# Designing a nanobody against a DUF5615 domain-containing protein

A protein surface that mixes exposed backbone with greasy side chains poses a double problem. A binder must replace the hydrogen bonds that the backbone makes with water while fitting its own side chains closely against the nonpolar ones. The site considered here, formed from strand, helices and loops, lies on a DUF5615 domain-containing protein from a Vulcanimicrobiota bacterium; the sequence may represent one domain of it.

Target sequence: MRLLIDENCAQAELLSRLRAAGHDVETVVAAIGSGARDEDVVSYAVAQRRAIVTKDAADFTELLFGRDDHAGLLLIHEGVHEPRMTAADLARAIENLSAIYPSVDAYVVSLNAFVW

Starting nanobody: QVQLVESGGGLVQAGGSLRLSCAASGLTSSYNDMGWFRQAPGKEREFVAAITWDGKTSYADSVKGRFTISRDNSKNTQYLQMNSLKPEDTAVYYCAALEASGGRKIIWEIYWGQGTQVTVSS

The two are predicted to dock like this:
Amino acid sequence: MRLLIDENCAQAELLSRLRAAGHDVETVVAAIGSGARDEDVVSYAVAQRRAIVTKDAADFTELLFGRDDHAGLLLIHEGVHEPRMTAADLARAIENLSAIYPSVDAYVVSLNAFVW
Amino acid sequence: QVQLVESGGGLVQAGGSLRLSCAASGLTSSYNDMGWFRQAPGKEREFVAAITWDGKTSYADSVKGRFTISRDNSKNTQYLQMNSLKPEDTAVYYCAALEASGGRKIIWEIYWGQGTQVTVSS
């Protein structure tokens, strides 16, 4: 899967696991820079056909709501009823997702649902 | 309350066939993707097959050419036709519904059935 990992979830262990699994991984920091605006992240991801991986569900969901021109939005939810996902959990969720959906173009997905 | 009810499991000899059914109720959207997963003793639950609400299918490599997923949208029911069964196919088979919220390509929740046992004897 072609991925763009947002600054808020770009832990070294996650990047290593995703690359070892054969995913094409870029980070927002490396591609655009630290503190990139969400609109610029979206524009880059759409142009590069990369699925965005982020903890910032509200802002990215609002920016992409109703659009069908993006390559996927993969959300990480953290809260009282959503236990924190480890880097291993996130990598497994992305692998499970890719087994079900050969393409995530225009999909908005909660990665929390794909940990099994 | 969402309910998924599997049927059609059982014991079959290697090379035989089974047809699993899964009827869904309580879903709030008609735009649900559906699938089958399986879990053998001591192993992790694994993907078997999926079908989108508009009929696109995907299969695990281990079952391609032997298994066929289909659906009847008028009944909110999916089917898994399992041919050329092998002892390695022995597992509890779970149906799943991936309910979309707000539109077709938004997946927040996966609902699981209780599972049906499939046993393939050599």

All structures and binding outcomes here come from computational prediction, with no laboratory measurement. Residues are numbered sequentially along each chain, without an antibody numbering scheme.

In the starting model, the binder's CDR3 loop pairs with the target strand at V108 and S110, using the backbones of binder K105 and I107. Binder L98, W108 and I110 add nonpolar contacts, while framework residues F37, F47 and W112 together cover target A99, I100 and W116. Binder D33 hydrogen-bonds to target Y101.

Every replacement is in the binder, and each mutant is made from, and compared with, the best design so far.

## S58N

Replacing serine 58 in CDR2 with asparagine is computed to be strongly favorable. Serine hydrogen-bonds to the backbone of target I100 and rests against P102. Asparagine preserves both interactions and also bonds to the backbone of target A99, probably because its longer amide side chain can bridge neighboring backbone groups.

Elsewhere, binder K105 gains a hydrogen bond to the backbone of target D105, and binder W108 reaches target V109. S58N is carried forward.

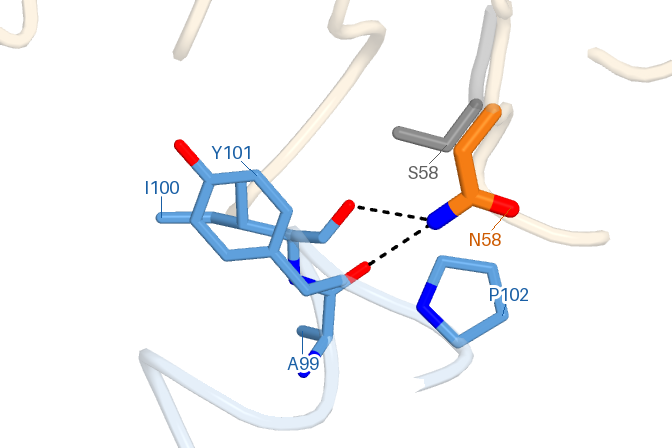
Binder S58N beside target A99, I100, Y101 and P102, with the old side chain gray, the new one orange and target residues blue. Only one of the repeated predictions is pictured each time, with dashes for its possible hydrogen bonds; the text follows the consensus of the predictions, so the two can differ.

## I107F

Phenylalanine at CDR3 position 107 is computed to be strongly unfavorable. The original isoleucine nestles against target Y107, V109 and F114 while its backbone pairs with target V108 and S110. Phenylalanine retains the pairing but, of those side-chain contacts, keeps only Y107. Binder W108 also loses target H77 and V109. A flat, rigid ring seems a poor match for the space that isoleucine fills, and I107 stays.

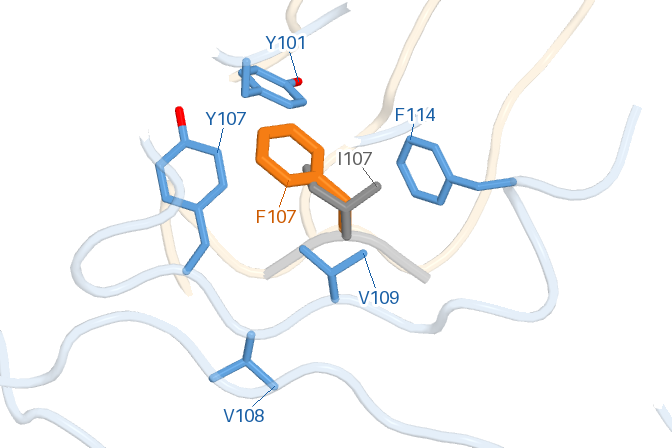
Binder I107F with target Y101, Y107, V108, V109 and F114.

## L98I and K105G

Together, these CDR3 replacements are computed to be unfavorable. Isoleucine 98 still meets target Y101 but trades leucine's contact with F114 for one with I100. Glycine 105 maintains the backbone bond to target V108, yet has no side chain to lie along target A106 and Y107 or bond to D105. Either loss could matter, and neither replacement is kept.

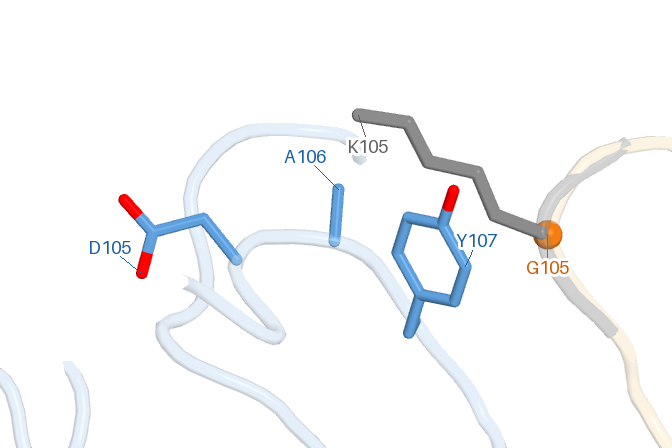
Binder K105G with target D105, A106 and Y107.

## I106D and I110F

This CDR3 pair is computed to be highly unfavorable. Binder I106 leans on target V108, which aspartate only grazes. Binder I110 fits against target A113, F114 and W116, whereas phenylalanine misses A113. Binder K105 also leaves target D105, A106 and Y107 and meets G66. A charge beside a nonpolar residue and an oversized ring are both plausible causes, but their effects cannot be separated. The pair is discarded.

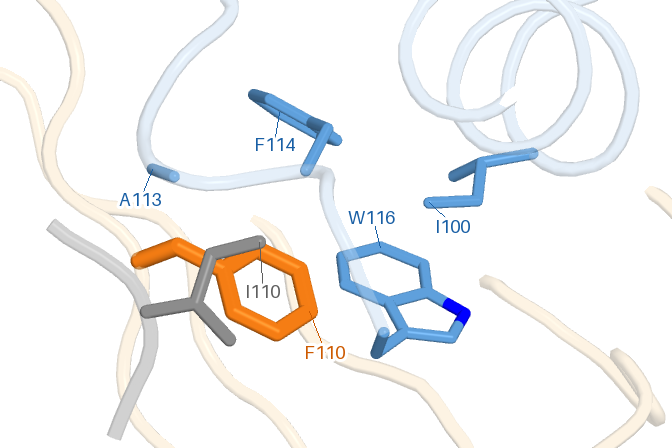
Binder I110F with target I100, A113, F114 and W116.

## L98Y

Tyrosine in place of leucine 98 is computed to be unfavorable by a wide margin. Leucine contacts target Y101 and F114, while tyrosine touches I100 instead. Binder I107 gains target Y101 but loses V109, suggesting that the larger side chain disturbs its neighbors too. Both tyrosine and the earlier isoleucine give up F114, so leucine's particular shape may be what reaches it. L98 remains.

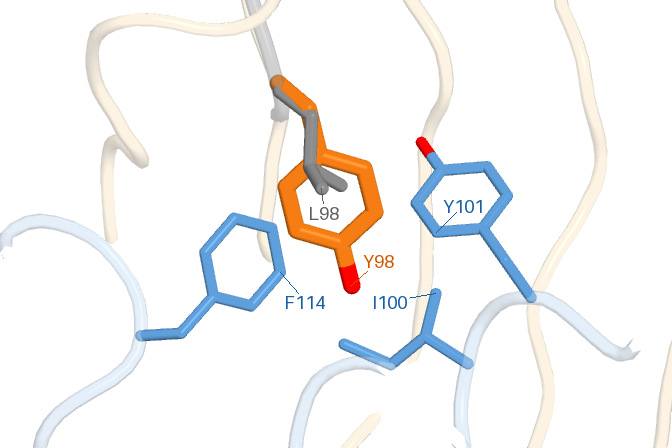
Binder L98Y with target I100, Y101 and F114.

## I106L and I110V

The combination is computed to be about neutral. Leucine 106 still contacts target V108, and valine 110 still contacts target A113, F114 and W116, although binder W108 slips away from target V109. These positions appear to tolerate modest changes that preserve their aliphatic character. The best design so far keeps both isoleucines.

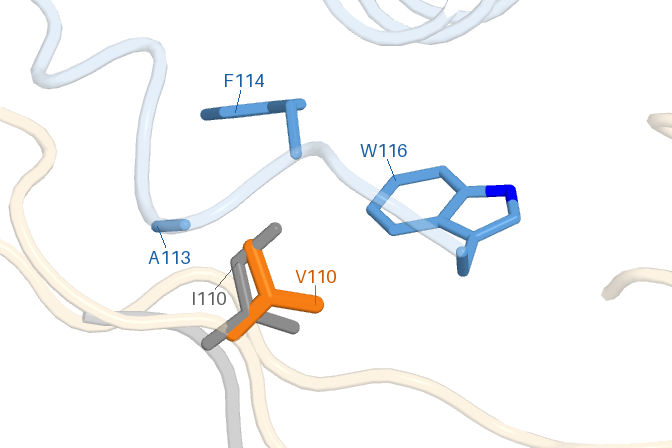
Binder I110V with target A113, F114 and W116.

## D33L

Changing aspartate 33 in CDR1 to leucine is computed to be strongly unfavorable. In the best design so far, the aspartate hydrogen-bonds to both target Y101 and Y107. Leucine is similar in size but cannot accept hydrogen bonds from tyrosine hydroxyls, a likely reason for the decline. The mutant cannot be placed reliably on the target, so its contacts are unknown. D33 is retained.

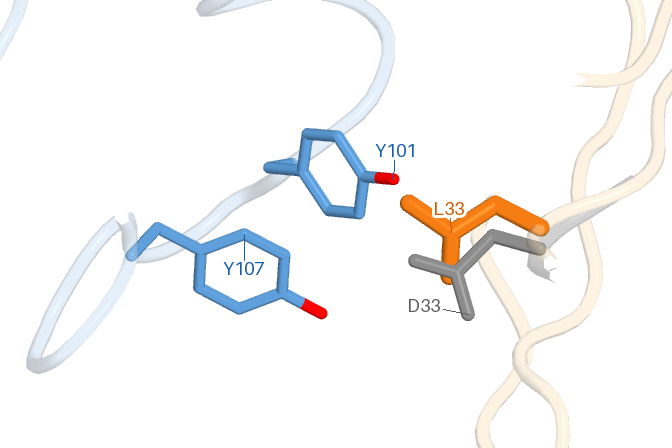
Binder D33L laid onto the earlier design's pose, with target Y101 and Y107.

## L98Y and I107V

Pairing these replacements is computed to be very unfavorable. Both original residues contact target F114, and valine shortens the side chain at 107 by one carbon. No dependable binding arrangement emerges. Because L98Y is already damaging alone, this mutant says little about valine itself. Neither is adopted.

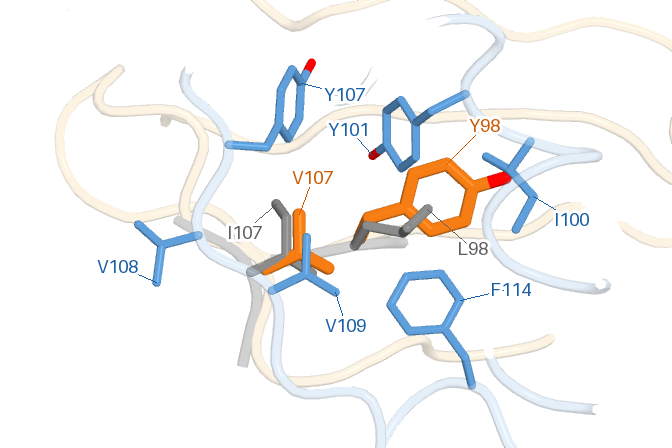
Binder L98Y and I107V with target I100, Y101, Y107, V108, V109 and F114.

## I107N

Asparagine at position 107 is also computed to be strongly unfavorable. It loses isoleucine's contacts with target Y107, V109 and F114, and the backbone pairing with V108 and S110 fades to a glancing touch. Binder K105 and W108 lose contacts as well. A polar amide probably cannot settle on this nonpolar patch, loosening the surrounding strand. Isoleucine stays.

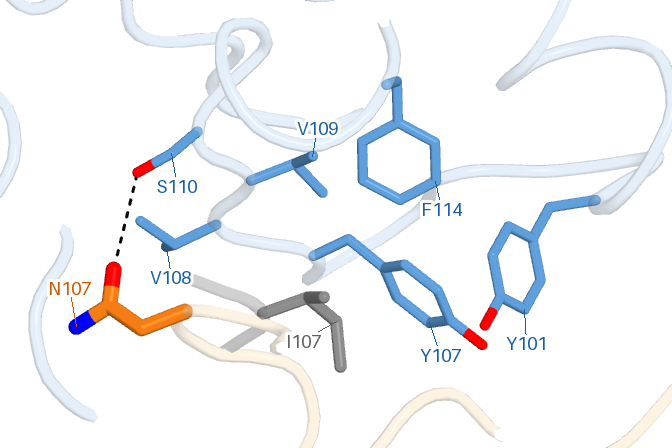
Binder I107N with target Y101, Y107, V108, V109, S110 and F114.

## D33M

The D33M mutant is computed to be highly unfavorable, and its position on the target is uncertain. Methionine is more flexible than leucine but likewise lacks the carboxylate that bonds to target Y101 and Y107. Flexibility does not appear to compensate, and D33 remains.

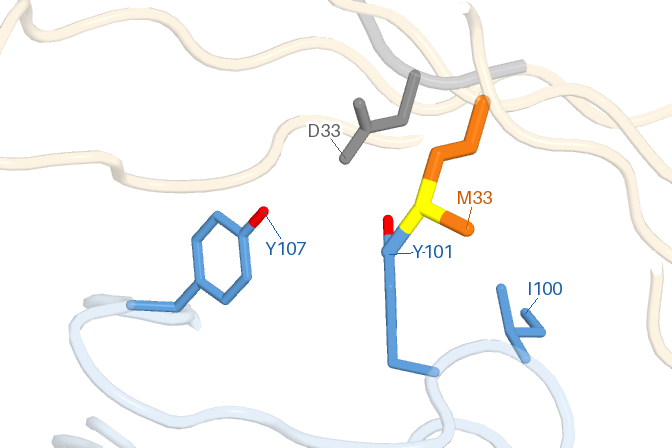
Binder D33M with target I100, Y101 and Y107.

## N58K

Lysine at position 58 is computed to be strongly unfavorable. It still touches target P102, but its backbone hydrogen bonds shift from target A99 and I100 to S98 and A99. Binder K105 also loses its bond to target D105. Serine reaches the I100 backbone but not that of A99, and lysine does the reverse, suggesting that asparagine's advantage lies in spanning both. N58 is kept.

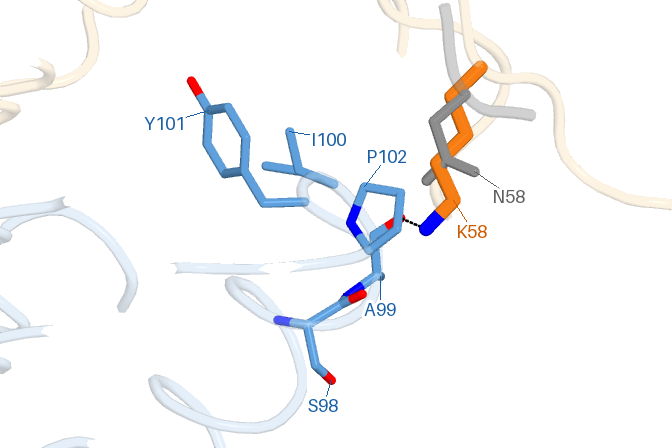
Binder N58K with target S98, A99, I100, Y101 and P102.

## S30R and W53Y

These replacements, in CDR1 and CDR2 respectively, are together computed to be favorable. Neither position holds a persistent target contact before or after, so the contacts do not explain the gain, and it cannot be assigned to either one. Binder K105 even loses its hydrogen bond to target D105, which therefore seems dispensable. Both replacements join the best design so far.

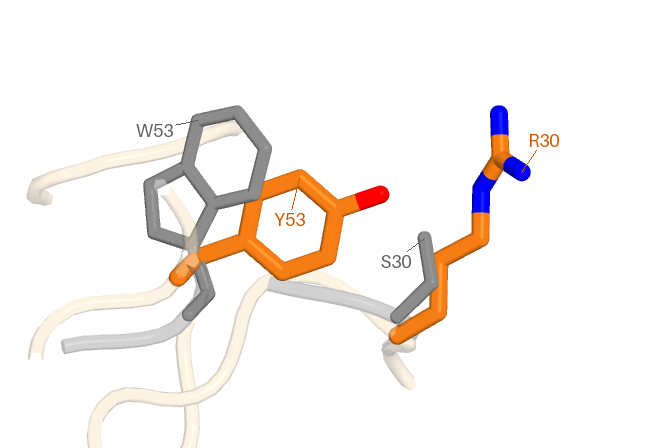
Binder S30R and W53Y, with no target residue close enough to be drawn.

## I107M

Methionine at position 107 is computed to be unfavorable. Like phenylalanine, it keeps the backbone pairing and the contact with target Y107 but loses V109 and F114. Nonpolar character alone is apparently insufficient: this spot seems to need isoleucine's compact, branched shape, which also suits a strand. I107 is retained.

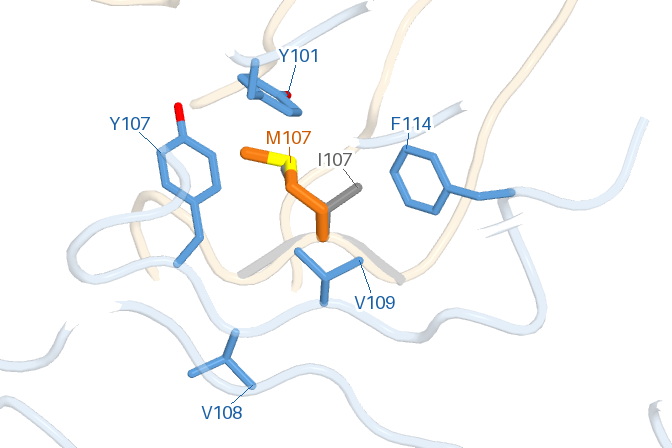
Binder I107M with target Y101, Y107, V108, V109 and F114.

## D33N and K105A

This double mutant is computed to be strongly unfavorable. Asparagine removes the charge from the binder's partner for target Y101 and Y107, while alanine removes most of the side chain that lies along target A106 and Y107. The modelled complex is too uncertain to show new contacts. The result is consistent with a need for aspartate at 33, but K105A could also be responsible. Both are dropped.

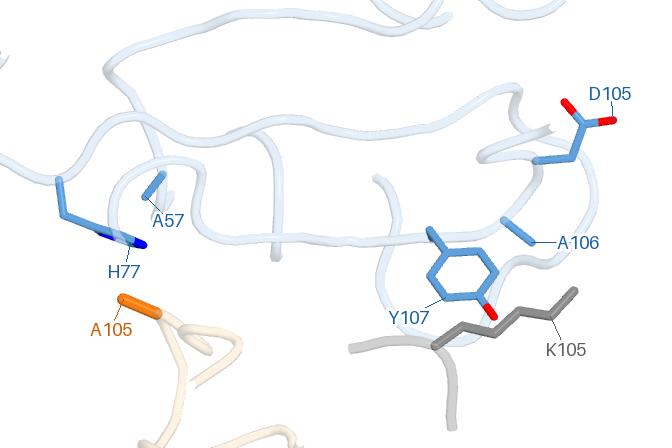
Binder K105A laid onto the earlier design's pose, with target A57, H77, D105, A106 and Y107.

## A100G

Trimming binder A100 in CDR3 to glycine is computed to be favorable. Neither residue makes a lasting contact with the target, so the contacts offer no explanation. Glycine permits backbone angles that alanine disfavors and might help the loop turn, though this is conjecture. A100G is carried forward.

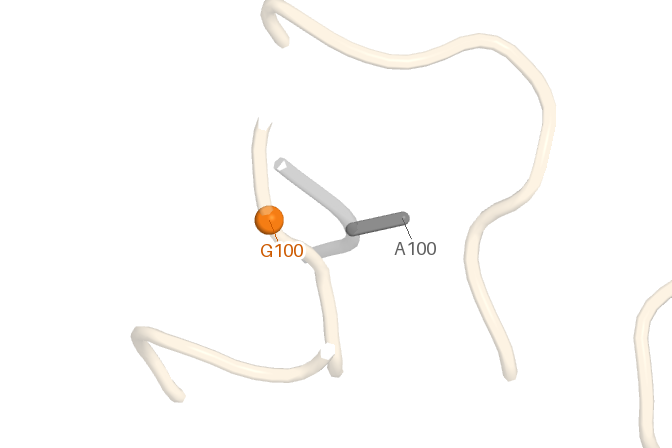
Binder A100G, with no target residue close enough to be drawn.

## T52L

Leucine at CDR2 position 52 is computed to leave binding essentially unchanged. Threonine only brushes target Y101 and Y107, whereas leucine makes firmer contact with Y101. An added contact need not bring a net benefit, and T52 stays.

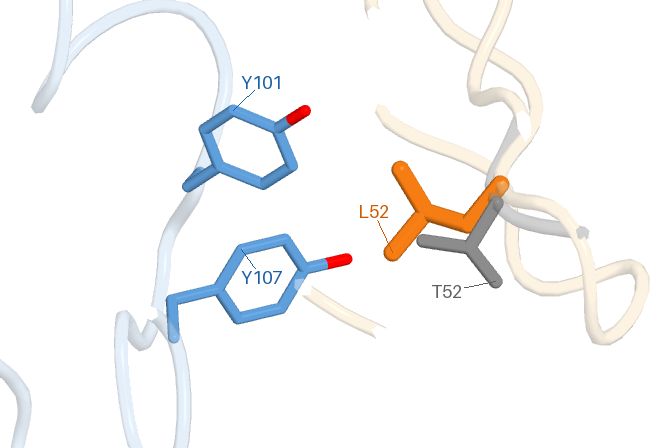
Binder T52L with target Y101 and Y107.

## The resulting design

The best design overall carries S30R, W53Y, S58N and A100G. Relative to the start, it is computed to be strongly favorable, and its interface is predicted with confidence.

Final nanobody: QVQLVESGGGLVQAGGSLRLSCAASGLTSRYNDMGWFRQAPGKEREFVAAITYDGKTNYADSVKGRFTISRDNSKNTQYLQMNSLKPEDTAVYYCAALEGSGGRKIIWEIYWGQGTQVTVSS

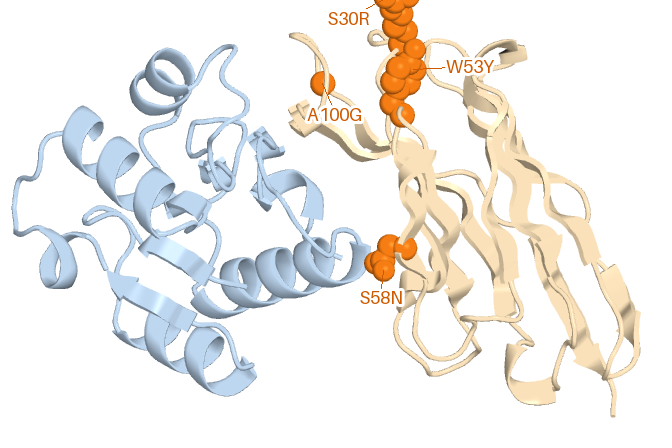
The whole final complex, with the target pale blue, the binder pale orange and side chains that differ from the start as orange spheres.

## What this target wants from a binder

The predictions favor a CDR3 strand paired with target V108 and S110, supported by closely fitting aliphatic side chains. Binder I107 covers target Y107, V109 and F114, and binder L98 meets target Y101 and F114. Binder positions 106 and 110 seem more forgiving, accepting leucine and valine together. Binder K105 accompanies every improvement, though its side chain is never tested alone. Binder W108 and framework residues F37, F47 and W112 supply aromatic contacts but are never varied.

At the polar positions, the predictions favor aspartate at binder 33 for target Y101 and Y107, and asparagine at binder 58 for the backbone of target A99 and I100. Outside the contact surface, they favor G100 and the R30/Y53 pair in the binder, for reasons that remain unclear.

They argue against nonpolar side chains at binder 33, lysine at 58, tyrosine at 98, aromatic, unbranched or polar side chains at 107, and the combination of D106 with F110.